A minibinder against the probable GTP-binding protein EngB

Target, EngB: MAETTTKDDKPLFGRPWIFIRGVPSMKFLPPEGPAEIAFAGRSNVGKSSLINALVGHKGLARTSNTPGRTQELNYFVPDGYSGEADDLPPMALVDMPGYGYAQAPKEQVDAWTKLVFDYLRGRSTLKRVYVLIDARHGIKKNDEEVLALLDKAAVSYQIVLTKTDKIKAAGVPRLIAETLDKIKKRPAAYPEVLSTSSEKGAGIEDLRITIEQAVAR

Starting binder, 79 residues: MKKEDLNRNLSFEEVLDQVTDLMVALEELYYEADEKDKKEIQEYYFEFANLMEAGKDPKAYKYMLELRKEVFEYVERFK

Co-folded model of the target and the binder:
């Protein structure tokens, strides 16, 4: 069973976080701690900005959209933990490689799919994937392919709308309702949709709460 | 996105938003395209991804400004 206690009993958020490693394949995964959550999203959805807002640390997460680069899972833990077997963190955040490469050469798409699906099926401490969707676009076909992969892996996920400051405020409730309708029959979808804006800080505390709930069980 | 939106005086962030809109449009076209069009769409998509990675490099940014206009016209031909 996963360990759920922290060594200093302090809140998960509001403390410094650090990057500990990039994971290009399952062989390089850090030892399993009590819990982890992951972030998925298309390139330029605002994933790095959201992670940085979540942990209160400008510039911690930086992502690259360069096609042909090695696809990696990027692991972050609270400062004060190494992530080695003798110093397991109470929780990890995993930044998954950005998707949107369905148009890329087949071998790159296959490599992304293999890394991500192996991770989703093989990582027992993964509690939830937060799937970031740009509010200006909503769920598109590339997103649906990723949701299908999550459903197939039977991994709980929750939709997080990003960049909601870029649409009219009156449109946000309508987008949430439309998004809920699109996921209502998906077996692994958590039945609530969050709306966020990293620029305004909107929805970040709600995201922290749902993460804390997911890792606490 | 409309053609007149391309010609406004834009910040770097606004240009990235436009490029992202065009990349999403290319993705949507890809799913219904024949093999020749799929190849063209992939080439545009890949070029945008490379240019976004170059960030604020002035040469890459200048090319990004021009490419987004070309891709807008390309996408419009399918409507």

The site combined a basic patch of EngB (Arg42, Arg136, Lys140, Lys141 and Lys166) with loops spanning Ser64 to Arg69 and Gly100 to Pro105. The binder's acidic second helix faced the patch, and its third helix faced the loops. All structures and effects described here came from computation, not from experiment. Each round mutated the best design so far, called the parent.

In round 1, T20D was predicted to benefit binding. The threonine, on the second helix, had hydrogen-bonded to target Asn44, whereas aspartate formed salt bridges with target Arg42 and Arg136. These probably outweighed repulsion from the target's nearby Asp134. The mutant became the parent.

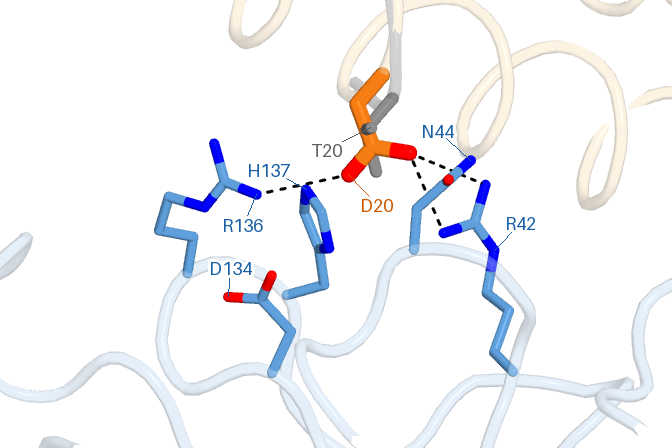
T20D, with the old side chain gray, the new one orange, and target Arg42, Asn44, Asp134, Arg136 and His137 blue. Only one of the repeated predictions is pictured each time, with dashes for its possible hydrogen bonds; the discussion ignores those that don't recur across predictions.

Round 2 tried E28D, which the prediction classed as affinity-reducing. Glutamate had lain against target Lys140 and Lys141, hydrogen-bonding to the latter's backbone. Aspartate made only a salt bridge to Lys140. Since the charge was unchanged, reach seemed to matter here.

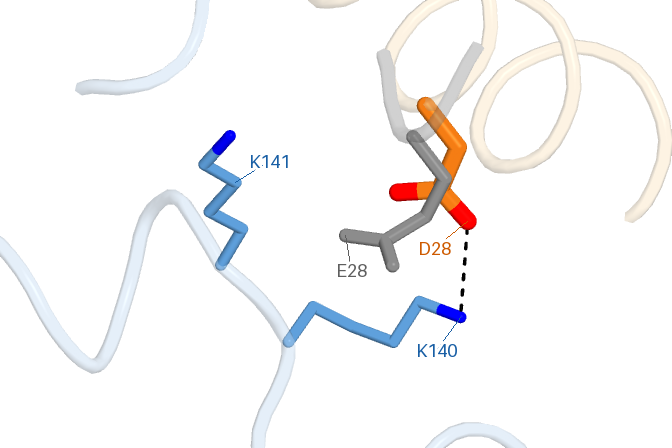
E28D beside target Lys140 and Lys141.

For K36E, in round 3, computed binding was essentially unaltered. Neither side chain at this third-helix position made a lasting contact with EngB, and the charge reversal was not kept.

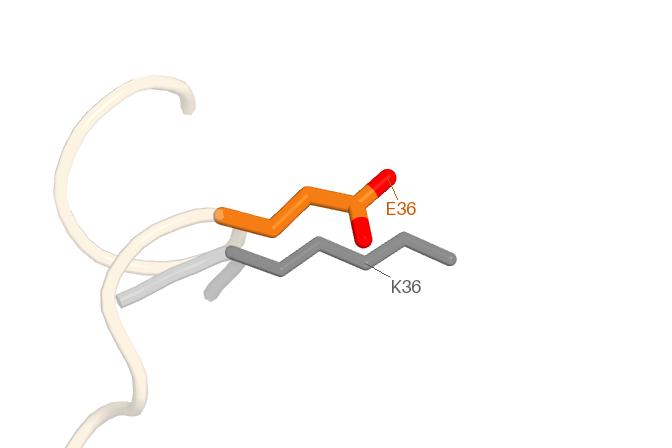
K36E, with no target residue close enough to be drawn.

With Y31M/F46W/A49Q, in round 4, predicted binding held. Methionine gave up the tyrosine's hydrogen bonds to target Asn142 and Glu145, and tryptophan lost the phenylalanine's packing against target Pro67, Ala104 and Pro105. However, binder Trp46 and Gln49 both hydrogen-bonded to the backbone of target Gln103. Gains may have offset losses, and the parent stayed.

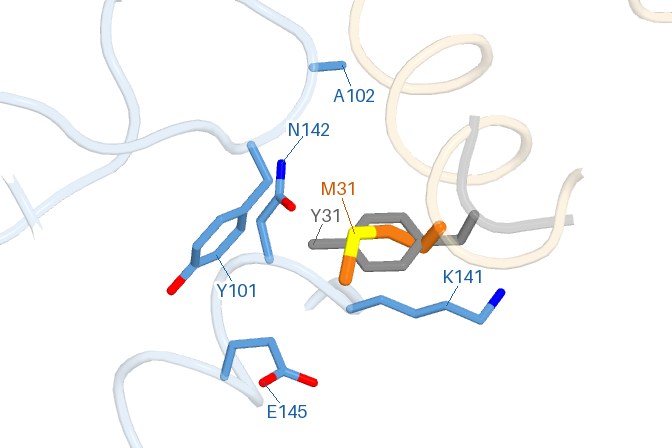
Y31M among target Tyr101, Ala102, Lys141, Asn142 and Glu145.

Round 5 introduced D21S/V24T/E28D, and the parent was predicted to be by far the better binder. Its Asp21 had engaged target Arg136 and His137, Val24 had nestled among target Arg42, His137 and Lys140, and Glu28 had reached target Lys141. The mutant could not be placed reliably, so its contacts were unknown and no single mutation could be blamed.

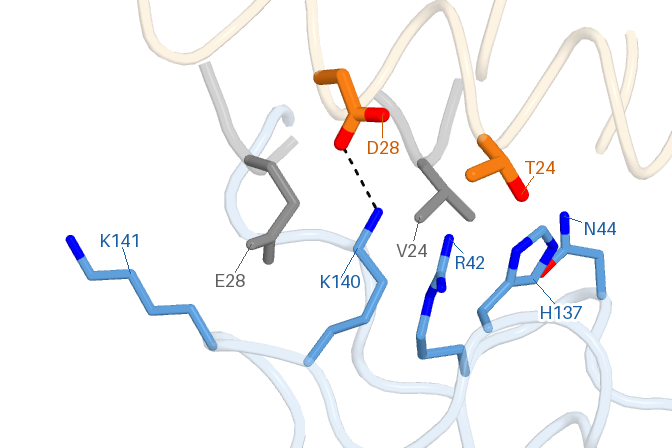
V24T and E28D with target Arg42, Asn44, His137, Lys140 and Lys141.

In round 6, D34K was detrimental to modelled binding. This binder loop position stayed clear of EngB in both forms, so direct contacts did not explain the result. Elsewhere, binder Glu27 lost its hydrogen bond to target Asn142, and binder Phe46 left target Pro67 and Pro105.

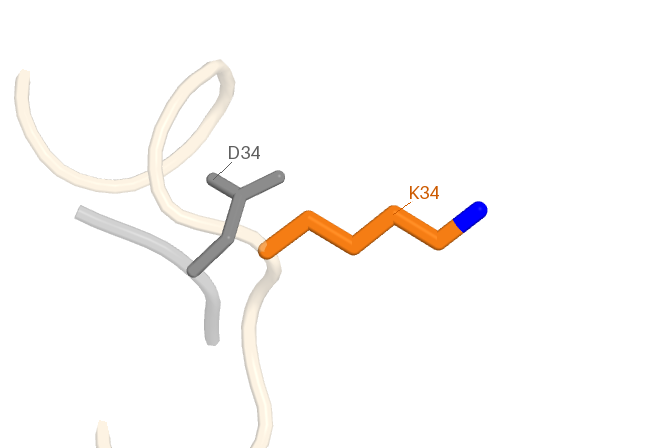
D34K, with no target residue within drawing range.

The prediction for Y45K, in round 7, was probably affinity-reducing. Tyrosine, on the third helix, had packed against and hydrogen-bonded to target Gln103. Lysine bonded to the backbone of target Gly100 and Tyr101 instead, and binder Tyr30 lost its hold on that loop. A positive charge may be unwelcome near target Arg42.

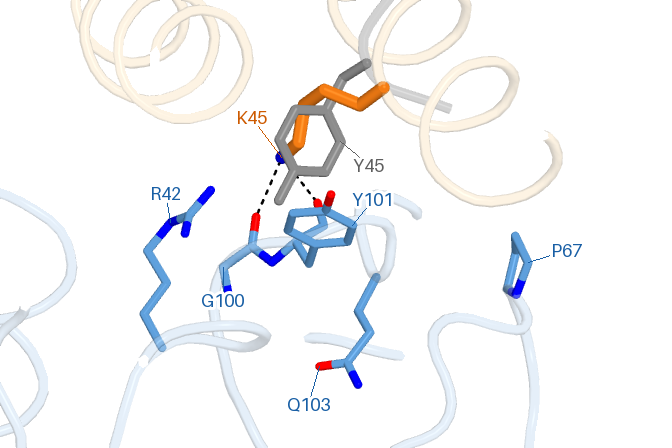
Y45K with target Arg42, Pro67, Gly100, Tyr101 and Gln103.

Round 8 brought Y30Q, for which tighter binding was computed. Glutamine, on the second helix, preserved the tyrosine's packing against target Ala102 and Gln103 and added hydrogen bonds to the latter's backbone and side chain. A slimmer, flexible polar residue apparently suited this loop. The new parent carried T20D/Y30Q.

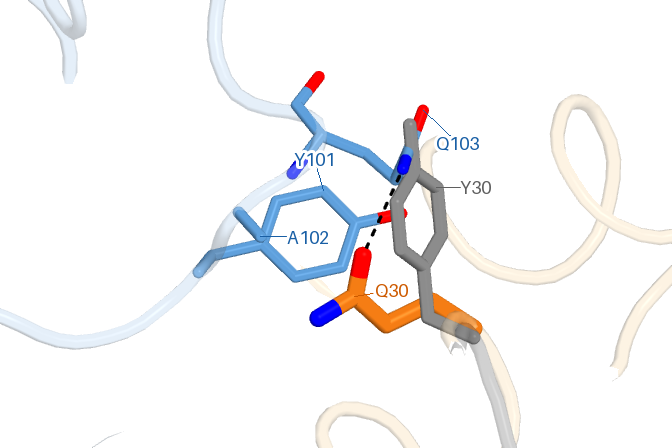
Y30Q beside target Tyr101, Ala102 and Gln103.

With D17Y/D21T/Q30S, in round 9, predicted binding worsened slightly. Binder Tyr17 rested against target Arg136, replacing salt bridges to it and to target Lys166. Binder Thr21 lost the aspartate's bridge to Arg136 and only grazed target His137. Serine retained a hydrogen bond to target Gln103 but no packing. Lost charge pairing may have contributed.

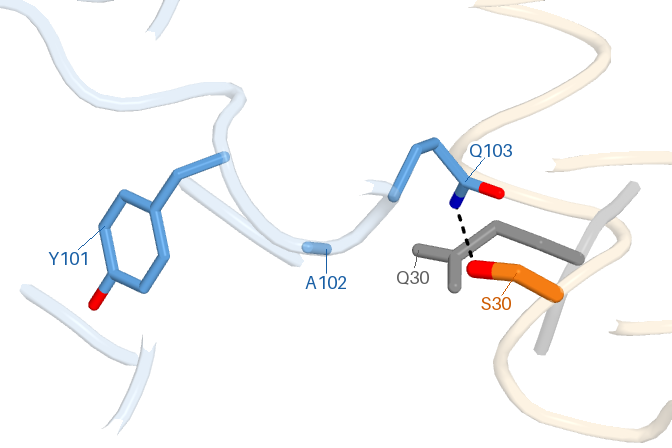
Q30S beside target Tyr101, Ala102 and Gln103.

Round 10 tested K39E, and the parent was expected to remain the better binder. Neither residue at this third-helix position touched EngB steadily, leaving the cause unclear, although binder Asp21 lost its salt bridge to target Arg136.

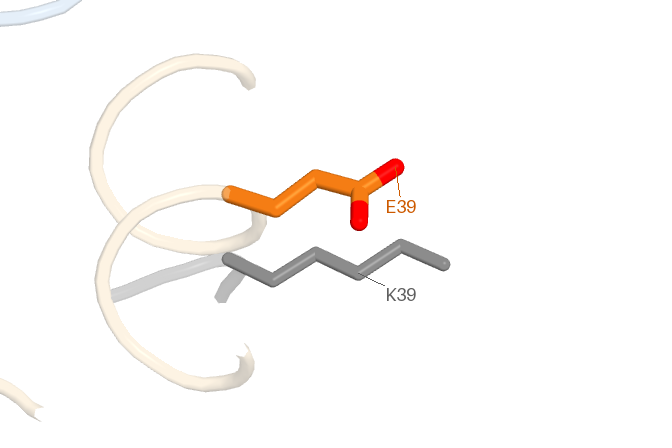
K39E, with no target residue near enough to appear.

In round 11, D17Q was neutral for predicted binding and was not kept. Glutamine packed against target Arg136 in place of the aspartate's salt bridges to target Arg136 and Lys166. This charge seemed dispensable, perhaps because binder Asp20 and Asp21 also paired with that arginine.

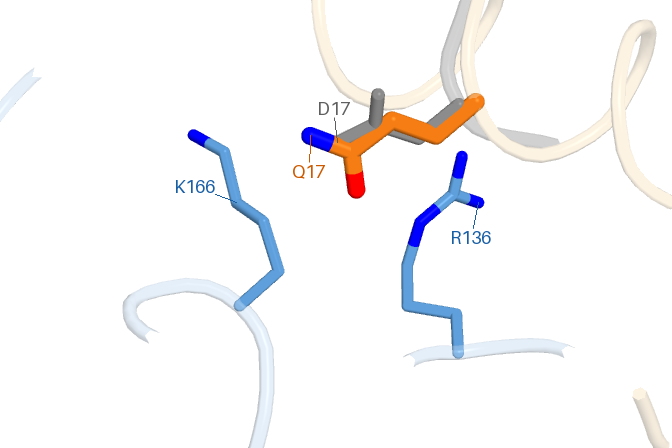
D17Q with target Arg136 and Lys166.

Round 12 combined D20S/Q30K/Y45K, predicted to be strongly affinity-reducing. The mutations removed the carboxylate bridging target Arg42 and Arg136, the glutamine bonded to target Gln103, and a tyrosine that brushed target Arg42. No dependable binding arrangement emerged. Shifting toward positive charge opposite a basic surface was a plausible cause, though the individual effects were not separated.

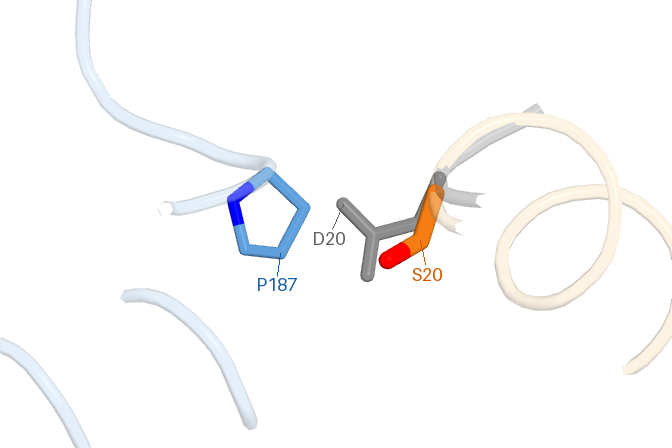
D20S, with the old binder laid onto the new pose and target Pro187 drawn.

For K39E/E43K/E53D, in round 13, computed binding was tighter. All lay on the third helix, where positions 39 and 43 made no lasting target contact before or after. Glu53 of the binder had hydrogen-bonded to target Asn65 and Thr66. Aspartate engaged the backbone and side chain of each and formed a salt bridge with target Arg69. No mutation could be credited alone, and all three passed into the parent.

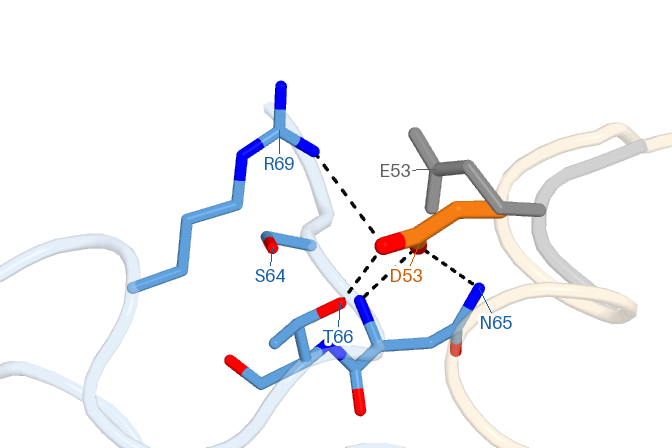
E53D with target Ser64, Asn65, Thr66 and Arg69.

With Q30Y/Y45L/L51R, in round 14, modelled binding worsened. The parent's Gln30 and Tyr45 both leaned on target Tyr101. The restored Tyr30 met target Ala102 instead, while Leu45 spread across target Tyr101, Ala102 and Gln103. Binder position 51 stayed out of contact, and binder Glu13 lost a salt bridge to target Lys166.

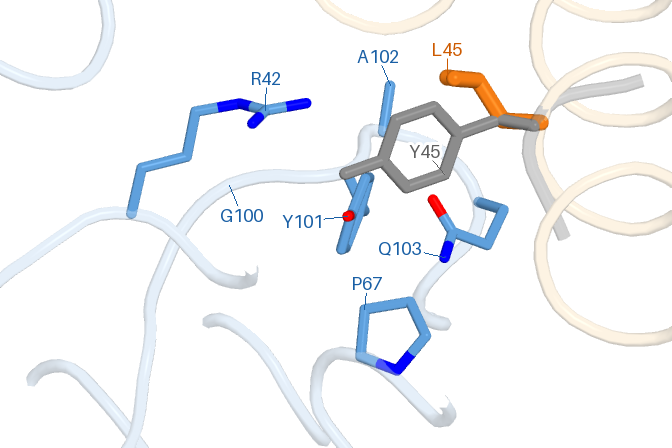
Y45L with target Arg42, Pro67 and Gly100 through Gln103.

Round 15 made the reversion D53E, which was predicted to match the parent as a binder. Glutamate kept the backbone hydrogen bonds to target Asn65 and Thr66 but lost the side-chain bonds and the bridge to target Arg69. Binder Asp53 was retained, but its richer contacts evidently did not by themselves explain the gain in round 13.

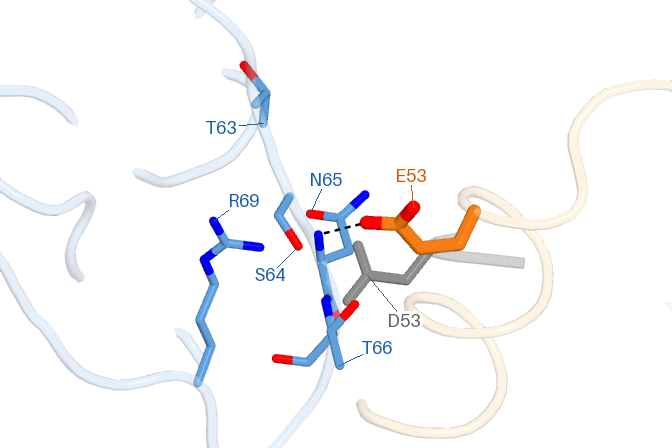
D53E with target Thr63 through Thr66 and Arg69.

In round 16, Q30Y alone was detrimental to predicted binding. Packing moved from target Tyr101 to Ala102 and Gln103, and neighboring binder Tyr31 lost its hydrogen bond to the backbone of target Asn142. Glutamine was thus favored even without the hydrogen bonds seen in round 8, suggesting that the ring's bulk was a liability.

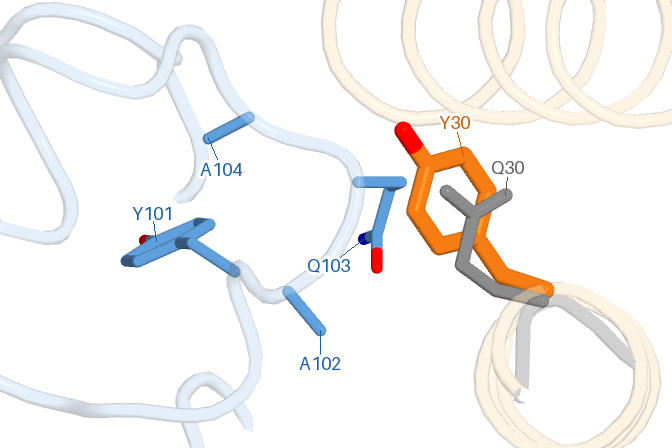
Q30Y beside target Tyr101 through Ala104.

Round 17 tried Y45L alone, which the prediction classed as affinity-neutral. Leucine lay against target Tyr101 as tyrosine had, so an aromatic ring appeared unnecessary. The parent stayed. Together with round 16, this pointed to Q30Y as a source of the loss in round 14, though L51R was never isolated.

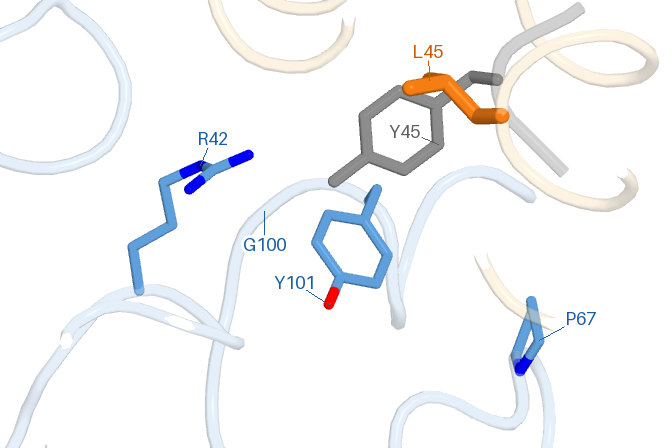
Y45L with target Arg42, Pro67, Gly100 and Tyr101.

The best design overall came from round 13 and carried T20D/Y30Q/K39E/E43K/E53D. It was predicted to bind far better than the starting design, with moderate confidence in the modelled interface.

Final binder: MKKEDLNRNLSFEEVLDQVDDLMVALEELQYEADEKDKEEIQKYYFEFANLMDAGKDPKAYKYMLELRKEVFEYVERFK

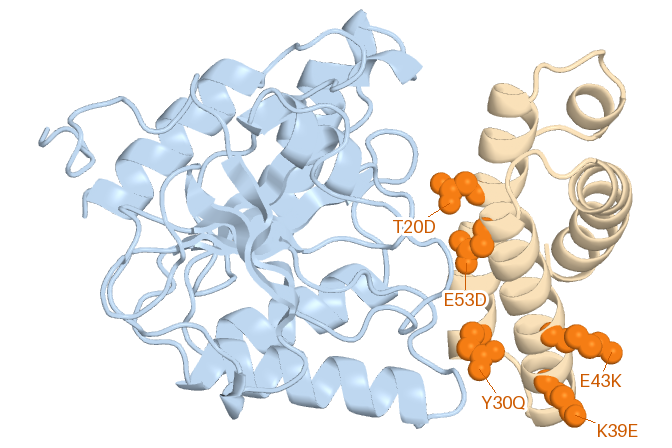
The final complex, with EngB pale blue, the binder pale orange, and side chains that differ from the start as orange spheres.

The predictions favored an acidic helix laid across EngB's basic patch. Binder Asp20 paired with target Arg42 and Arg136, supported by binder Asp21 and Glu27, while Val24 supplied packing. Binder position 28 preferred the reach of glutamate toward target Lys141, and position 17 tolerated neutral glutamine.

Against the target's loops, the predictions favored glutamine over tyrosine at binder position 30 and accepted tyrosine or leucine at 45 and either acid at 53. Binder Tyr31 and Phe46 added contacts but were replaceable within one combined change. The changes to avoid were shortening Glu28, especially while also altering Asp21 and Val24, and removing Asp20 while adding lysines to the binding face. Charge reversals outside the interface also called for care, since D34K and K39E each weakened predicted binding when made alone.